Biochemist: The target is RecQ-mediated genome instability protein 2 from Ditrysia: MAVNPIKYLSKDLIDKPIPLDVWLQGTIEEVVGNNILIISDNFGKVKITKLESADGVVDTKSTYCCIIGVAVNTKGLPEVQATKFIDLSMQPQMKMSWETEVQEAQLLLQGKILPTIK

The starting nanobody, numbered sequentially rather than by an antibody scheme, is: QVQLQESGGGLVQPGGSLRLSCAASGFTFSDYSMYWVRQAPEKGLEWVSTIMAGSGSQYYKDSVKGRFTVSRDNAKNTLYLQMNSLKPEDAAQYYCARLDPRLRSFDYRGQGTQVTVSS

Backbone model:
């Protein structure tokens, strides 16, 4: 992926300027046809579209995923058009660490983590 | 016993390259985001680069972006920093560090390895 997408929690997308390159993870709540997912994290839901054009395949047993894509609506229920789907159902440690990983990434982009080891 | 040991520093001309290594032991290396920081004389510690535990995402200070590449080999418990196009301002003692995610601060670092860039 030549794009450098930013890691977000669902709540972080609200009112962000679009288009926005994003990196999300979430629990798969609903699969609609072969091209739409509803995913969730602890803070809300995101509608994922254009899966038929994305790299990766949704298995009927998939429960947790990573989405790389472009946010095209950040009002109400955010919508992200997928460029890549990654099945994380068998990697529970990635689910457990996601919120912390997003927080660390956001602080690094803002220049707010400073080494303080004495 | 957590241990971090940096190596690979040395003297290089401007525009040259070095590859730093950090050998880790005493903890589950793959569970931790790992950081490169540096310190020049009479300066504080400066963040250089990070590689995340889960995703392996790579982040860089703006002044090194495009010149430095961080990587890790979890099977060997080793963190790397490939430094290309070195500049005099890159000269510093380089440390690898482990972040304590609860405190959002570094709880361990190594002894460091010196990078010297002279014209």
């Amino acid at each position: 992926m030549a794009v450098n997408p930013i890691k977000y929690l669902s709540k972080d997308l609200i009112d962000k300027p679009i288009p926005l390159d994003v990196w999300l993870q979430g629990t798969i709540e609903e699969v609609v046809g072969n091209n739409i997912l509803i995913i969730s994290d602890n803070f809300g839901k995101v509608k994922i579209t254009k899966l038929e054009s994305a790299d990766g395949v949704v298995d009927t047993k998939s429960t947790y995923c990573c989405i790389i894509g472009v946010a095209v609506n950040t009002k109400g229920l955010p919508e992200v058009q997928a460029t890549k789907f990654i099945d994380l159902s068998m990697q529970p440690q990635m689910k457990m660490s996601w919120e912390t990983e997003v927080q660390e990434a956001q602080l690094l982009l803002q220049g707010k983590i400073l080494p303080t080891i004495k | 016993q957590v241990q971090l040991q940096e190596s690979g520093g040395g003297l290089v001309q401007p525009g040259g390259s070095l590859r730093l290594s950090c050998a880790a032991s005493g903890f589950t290396f793959s569970d931790y985001s790992m950081y490169w920081v540096r310190q020049a004389p009479e300066k504080g510690l400066e963040w250089v680069s990070t590689i995340m535990a889960g995703s392996g995402s790579q982040y860089y200070k703006d002044s090194v972006k495009g010149r430095f590449t961080v990587s890790r080999d979890n099977a060997k418990n080793t963190l790397y920093l490939q430094m290309n196009s070195l500049k005099p301002e890159d000269a510093a003692q380089y440390y690898c560090a482990r972040l304590d995610p609860r405190l959002r601060s570094f709880d361990y670092r190594g002894q460091g390895t010196q990078v010297t860039v002279s014209s």

Where does it sit?

Structural biologist: All structures and binding changes here are computed predictions, not laboratory measurements. The nanobody lies against the target helix bearing Glu101, Glu104 and Leu108. CDR1 meets target Glu104, CDR2 spans the helix and target Lys7, and CDR3 reaches the loop after the helix.

Biochemist: With that as our reference, what about serine 33 and serine 55 both to lysine?

Structural biologist: Binder Ser33 hydrogen-bonds to target Glu104, and Ser55 to target Lys7 and Glu101. Predicted binding is greatly reduced, and no reliable pose emerges. Despite the nearby glutamates, lysine may be too long at one or both positions.

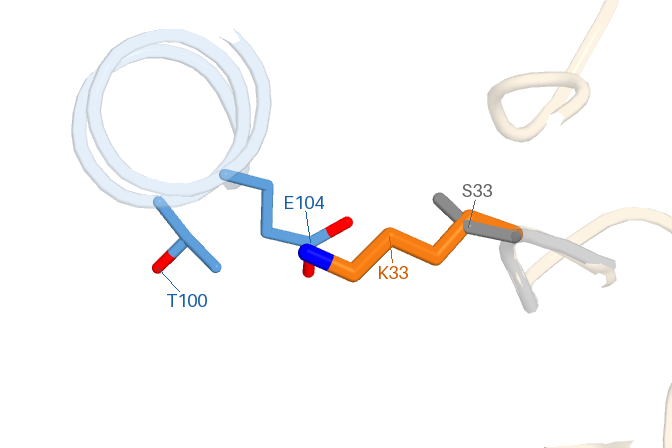
Serine 33 to lysine on the earlier pose, with the old side chain gray, the new orange, and target Thr100 and Glu104 blue. Throughout, dashed lines are the polar contacts of just the one model drawn; some don't hold up in repeat predictions, and the text doesn't count them.

Biochemist: And glutamine 58 to leucine with proline 101 to leucine?

Structural biologist: Binder Gln58 has no stable contact, while Pro101 in CDR3 grazes target Thr100 and Glu104. Predicted binding is greatly improved, making this the reference. Leu101 rests against target Gln103 and Glu104, binder Arg104 gains a backbone-to-backbone hydrogen bond with target Leu114, and binder Phe106 meets target Ile113. Replacing proline may let CDR3 settle better, though Leu58, still out of contact, could contribute.

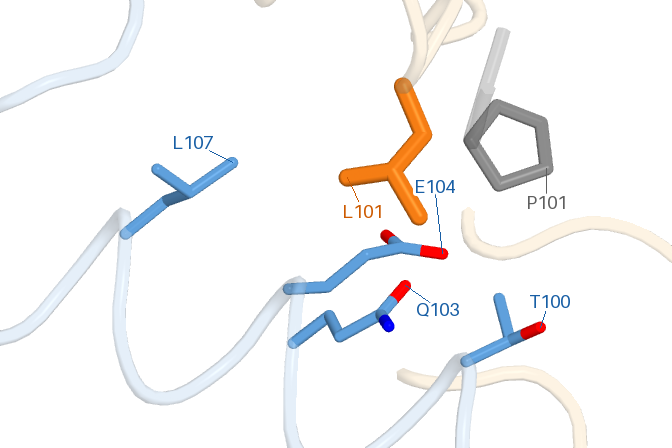
Proline 101 to leucine on the new pose, near target Thr100, Gln103, Glu104 and Leu107.

Biochemist: What does serine 33 to tyrosine do?

Structural biologist: That serine now only brushes target Glu104. The mutation is predicted to impair binding severely. No dependable placement results, perhaps because the ring lacks room beside the helix.

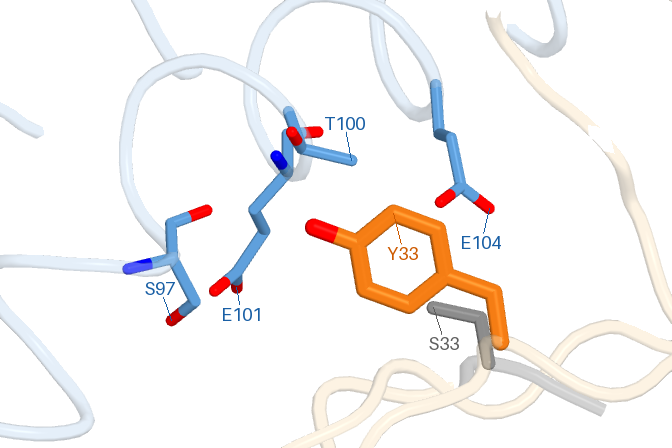
Serine 33 to tyrosine on the earlier pose, near target Ser97, Thr100, Glu101 and Glu104.

Biochemist: And serine 33 to isoleucine?

Structural biologist: From the same light contact with target Glu104, predicted binding is sharply reduced. The nanobody adopts another pose, with Ile33 against target Ile6 and Leu109. The original arrangement probably needs a small residue here.

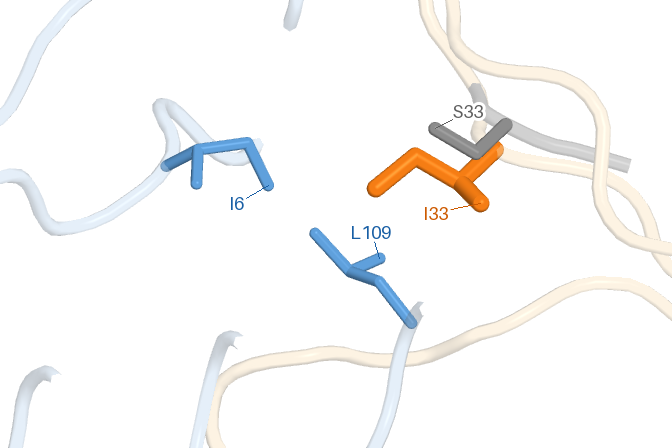
Serine 33 to isoleucine on the new pose, near target Ile6 and Leu109.

Biochemist: How about serine 55 to arginine with phenylalanine 106 to glycine?

Structural biologist: Binder Ser55 contacts target Lys7, Trp23 and Glu101, while Phe106 leans on target Ile113. The pair is predicted to impair binding greatly and leaves the pose uncertain. Crowding in CDR2 or lost hydrophobic contact in CDR3 could be responsible.

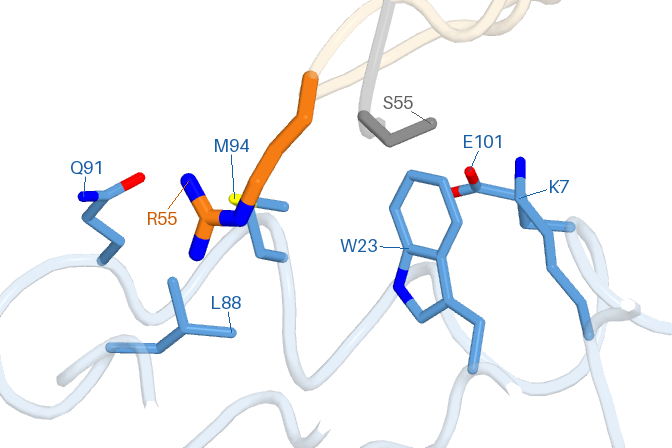
Serine 55 to arginine on the earlier pose, near target Lys7, Trp23, Met94 and Glu101.

Biochemist: Suppose serine 55 to arginine comes with glycine 54 to serine?

Structural biologist: Binder Gly54 skims target Met94, Ser97 and Glu101, and Ser55 hydrogen-bonds to target Lys7 and Glu101. Predicted binding is greatly reduced. Ser54 bonds to target Glu101, and Arg55 reaches target Trp23, Gln25 and Met94. However, Ser55's hydrogen bonds disappear, as does binder Tyr59's to target Lys7, and the new contacts apparently cannot compensate.

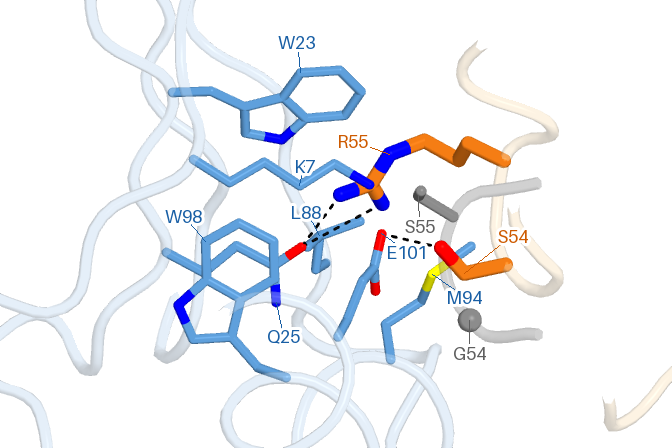
Glycine 54 to serine and serine 55 to arginine, near target Trp23, Gln25, Met94 and Glu101.

Biochemist: What about serine 105 to glutamate?

Structural biologist: This CDR3 serine sits against target Leu114. Predicted binding is reduced. The glutamate only grazes target Leu114, Thr116 and Lys118, so it may sacrifice packing without gaining a salt bridge.

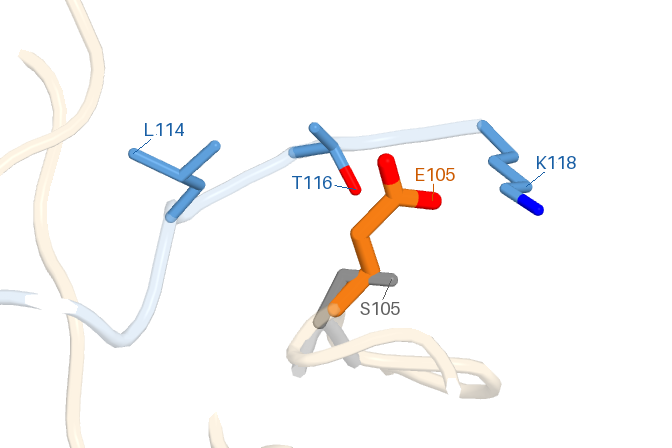
Serine 105 to glutamate, near target Leu114, Thr116 and Lys118.

Biochemist: And serine 55 to threonine?

Structural biologist: The serine hydrogen-bonds to target Lys7 and Glu101 and touches Trp23. Threonine is predicted to improve binding and joins the reference. It keeps those contacts and adds packing against target Trp98 and Glu101, while binder Gly54 gains a backbone hydrogen bond to that glutamate. The extra methyl group probably fills space while preserving the hydroxyl's role.

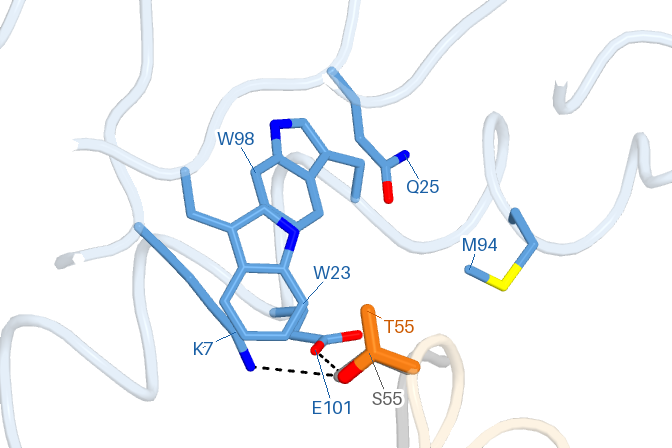
Serine 55 to threonine, near target Lys7, Trp23, Trp98 and Glu101.

Biochemist: How does tyrosine 35 to arginine fare?

Structural biologist: Binder Tyr35 hydrogen-bonds to target Glu104 and lies against Leu108. Predicted binding is severely reduced, with no trustworthy pose. Arginine could pair with glutamate in principle, but probably cannot reproduce the ring's fit.

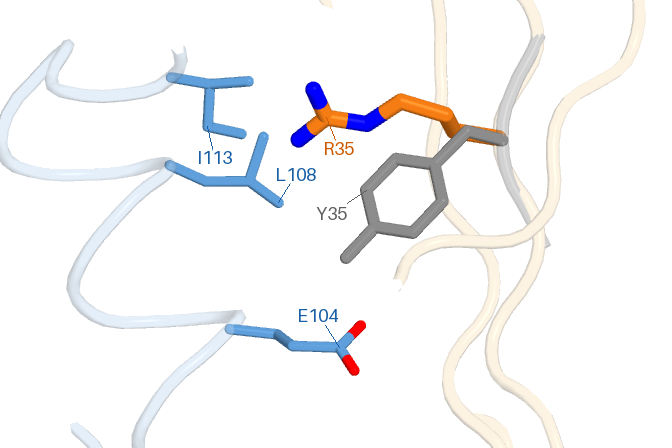
Tyrosine 35 to arginine on the earlier pose, near target Glu104, Leu108 and Ile113.

Biochemist: And tyrosine 59 to lysine?

Structural biologist: This CDR2 tyrosine hydrogen-bonds to target Lys7 and contacts Leu108. The mutation is predicted to impair binding greatly. No clear pose forms, plausibly because aromatic packing is lost and a positive charge approaches the target's lysine.

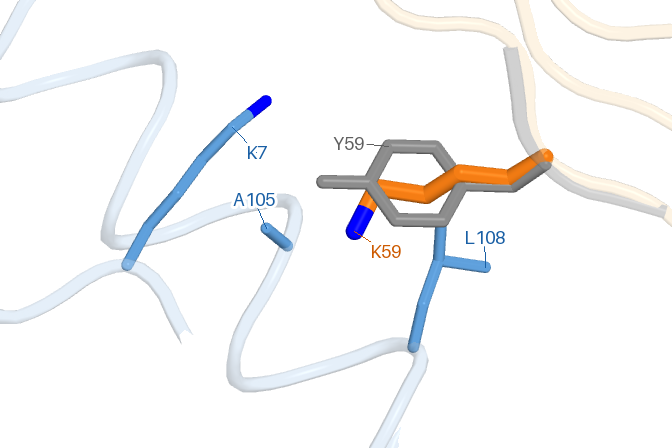
Tyrosine 59 to lysine on the earlier pose, near target Lys7, Ala105 and Leu108.

Biochemist: What about serine 57 to tyrosine with tyrosine 59 to phenylalanine?

Structural biologist: Both original residues hydrogen-bond to target Lys7. Predicted binding is greatly reduced, and the placement is unresolved. Added bulk at 57, the missing hydroxyl at 59, or both may be the cause.

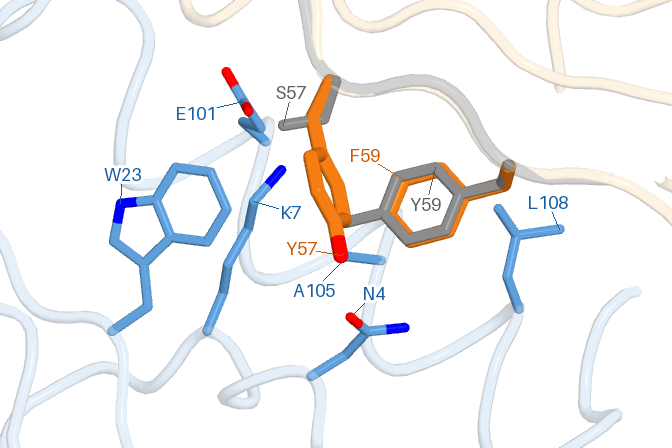
Serine 57 to tyrosine and tyrosine 59 to phenylalanine on the earlier pose, near target Lys7, Trp23 and Leu108.

Biochemist: And leucine 101 to glycine with tyrosine 108 to glutamate?

Structural biologist: Binder Leu101 covers target Gln103 and Glu104, while binder Tyr108 touches target Thr116 and hydrogen-bonds to its backbone. Together the mutations are predicted to impair binding severely. Neither replacement holds a contact, and binder Arg104's backbone bond and Ser105's packing with target Leu114 are lost. Binder Leu45 and Phe106 pick up target Pro115, but CDR3 seems less well anchored.

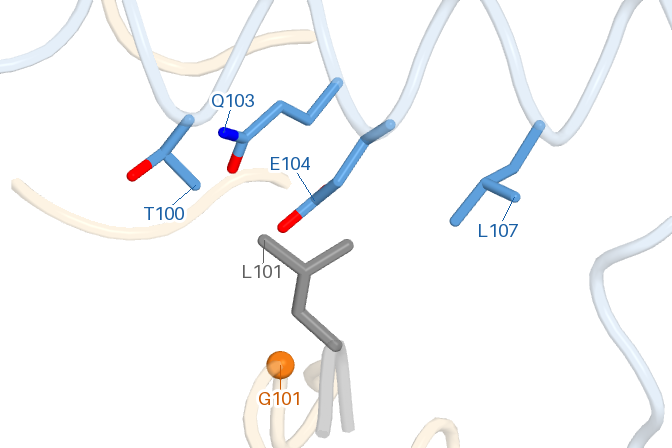
Leucine 101 to glycine, near target Thr100, Gln103, Glu104 and Leu107.

Biochemist: How about methionine 52 to phenylalanine with aspartate 107 to proline?

Structural biologist: Binder Met52 lies on target Glu101, Glu104 and Ala105, whereas binder Asp107 has no persistent contact. Predicted binding is improved, and this becomes the reference. Phe52 rests on target Glu101 and Ala105, and Pro107 stays out of contact. Binder Trp47, Ser57 and Tyr59 gain target Met1, Trp23 and Val3, respectively. Binder Thr55 and Tyr59 lose their bonds to target Lys7, and Ser105 leaves target Leu114. The ring may reseat CDR2, or proline may stiffen CDR3, but their effects cannot be separated.

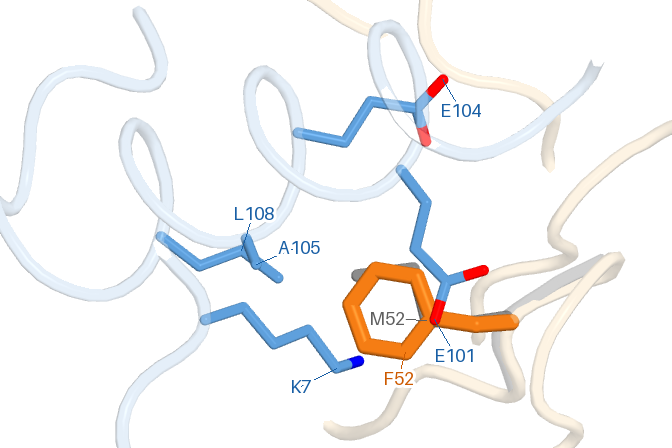
Methionine 52 to phenylalanine, near target Glu101, Glu104 and Ala105.

Biochemist: What does tyrosine 35 to alanine do?

Structural biologist: The tyrosine still engages target Glu104 and Leu108. Predicted binding is greatly reduced, without a reliable pose. Alanine offers neither ring nor hydroxyl, and alongside the arginine variant this suggests a specific fit for tyrosine.

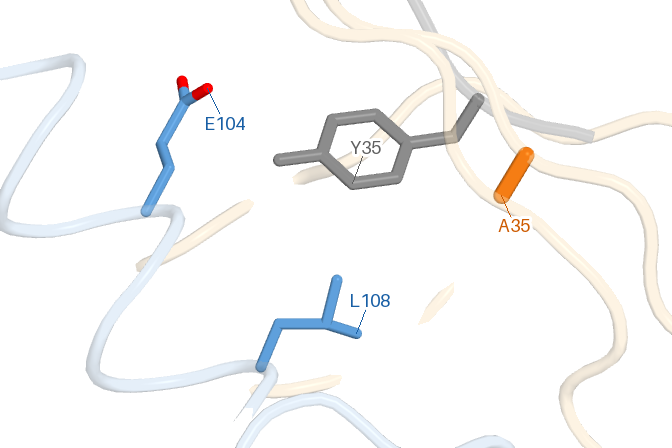
Tyrosine 35 to alanine, near target Glu104 and Leu108.

Biochemist: And phenylalanine 52 to tyrosine with serine 57 to aspartate?

Structural biologist: Binder Phe52 contacts target Glu101 and Ala105, and Ser57 contacts target Lys7 and Trp23. This variant is predicted to impair binding severely and has no settled pose. A buried hydroxyl or a negative charge near target Glu101 could be costly.

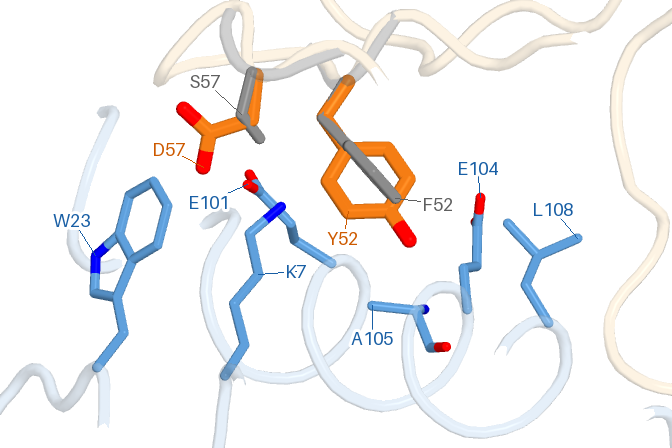
Phenylalanine 52 to tyrosine and serine 57 to aspartate on the earlier pose, near target Lys7, Trp23, Glu101 and Ala105.

Biochemist: What about leucine 101 to tyrosine?

Structural biologist: The leucine rests against target Gln103 and Glu104. Predicted binding is reduced. Tyrosine keeps target Gln103 but trades Glu104 for Leu107, and binder Tyr59 loses target Val3. The larger ring may shift the fit along the helix.

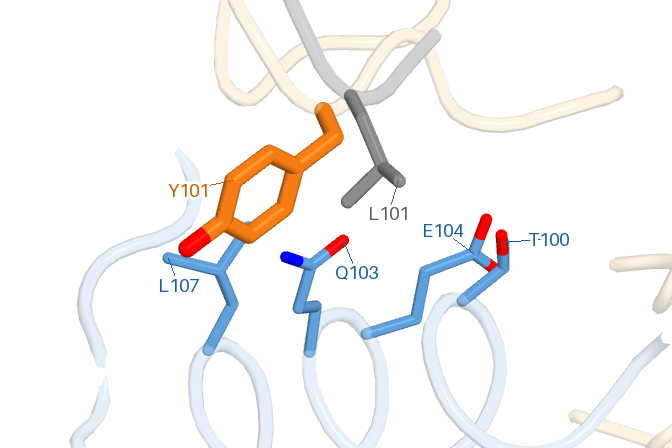
Leucine 101 to tyrosine, near target Gln103, Glu104 and Leu107.

Biochemist: And threonine 50 to tryptophan with threonine 55 to methionine?

Structural biologist: Binder Thr50 just reaches target Leu108, while Thr55 nestles against target Trp23 and Trp98 and hydrogen-bonds to Glu101. Predicted binding is sharply reduced, and no convincing placement emerges. Tryptophan may crowd the helix, and methionine lacks threonine's hydroxyl, so either could be responsible.

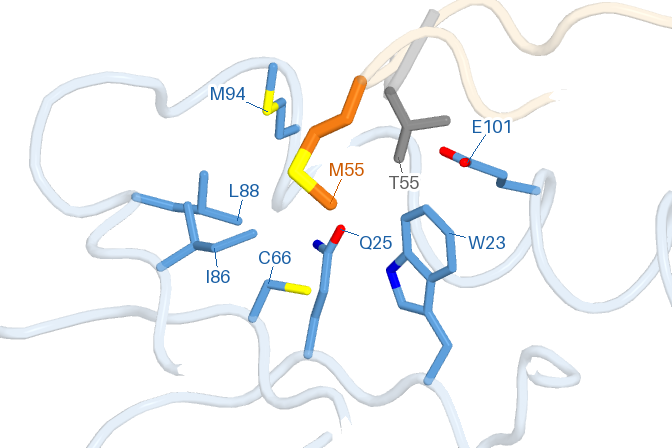
Threonine 55 to methionine, near target Trp23, Gln25, Met94 and Glu101.

Biochemist: How does phenylalanine 106 to leucine fare?

Structural biologist: The ring leans on target Ile113. Predicted binding is essentially unchanged, so the reference keeps phenylalanine. Leucine holds the same contact, suggesting either hydrophobic side chain suffices. Binder Thr50 and Ser105 gain packing with target Leu108 and Leu114, respectively, while binder Leu101 loses target Glu104.

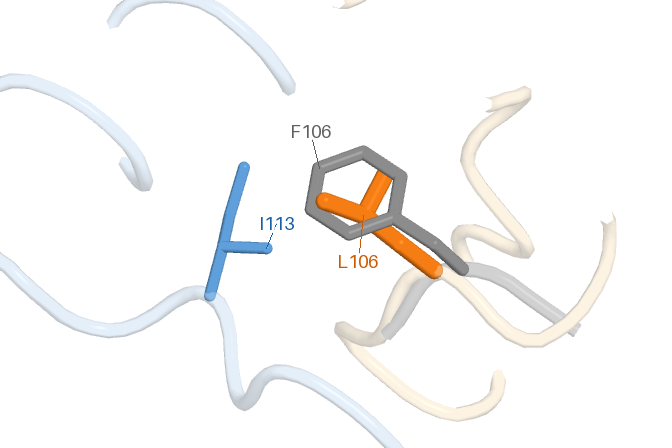
Phenylalanine 106 to leucine, beside target Ile113.

Biochemist: And leucine 99 to phenylalanine?

Structural biologist: This CDR3 leucine touches target Glu104 and Ile113. The mutation is predicted to impair binding. Phenylalanine keeps both and adds target Leu107, but binder Trp47, Tyr59 and Leu101 lose target Met1, Val3 and Glu104, respectively. Extra bulk here seems to loosen the fit elsewhere.

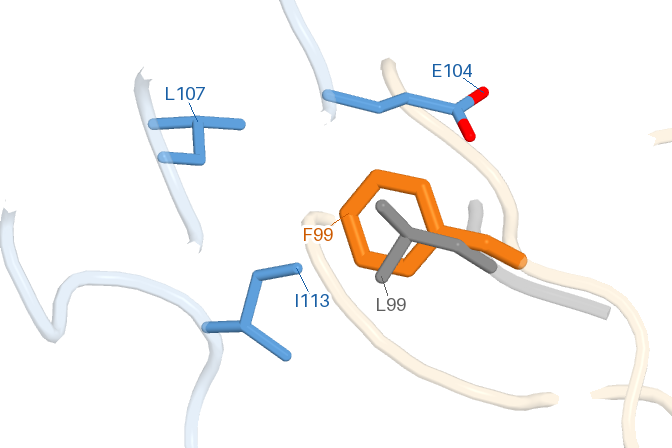
Leucine 99 to phenylalanine, near target Glu104, Leu107 and Ile113.

Biochemist: Which design comes out best overall?

Structural biologist: The one carrying methionine 52 to phenylalanine, serine 55 to threonine, glutamine 58 to leucine, proline 101 to leucine and aspartate 107 to proline. Its predicted binding is greatly improved over the start, and its interface is modelled with confidence.

Its sequence is: QVQLQESGGGLVQPGGSLRLSCAASGFTFSDYSMYWVRQAPEKGLEWVSTIFAGTGSLYYKDSVKGRFTVSRDNAKNTLYLQMNSLKPEDAAQYYCARLDLRLRSFPYRGQGTQVTVSS

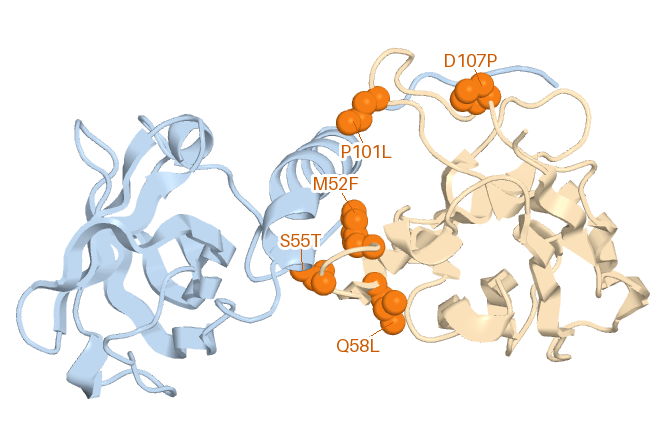
The whole final complex, with the target pale blue, the binder pale orange and side chains that differ from the start as orange spheres.

Biochemist: So what does this target want from a binder?

Structural biologist: The predictions favor a close fit along its helix: tyrosine at binder position 35 for target Glu104 and Leu108, a hydrophobic residue at 52 over target Glu101 and Ala105, and leucines rather than aromatic rings at binder positions 99 and 101.

In CDR2 they favor small hydroxyl-bearing residues, with Thr55 against target Trp23, Trp98 and Glu101, and Ser57 bonding to target Lys7. Beside them, binder Tyr59 covers target Met1, Val3 and Ala105. At the loop beyond the helix, they favor binder Arg104's backbone bond to target Leu114, and phenylalanine or leucine at 106 for target Ile113.

They disfavor bulk at binder position 33, lysine at 59, glutamate at 105 and probably long side chains at 55, though those appear only in paired mutations. Despite the target's glutamates, every variant adding lysine or arginine reduces predicted binding, so shape and well-placed hydrogen bonds seem to matter more than opposite charge.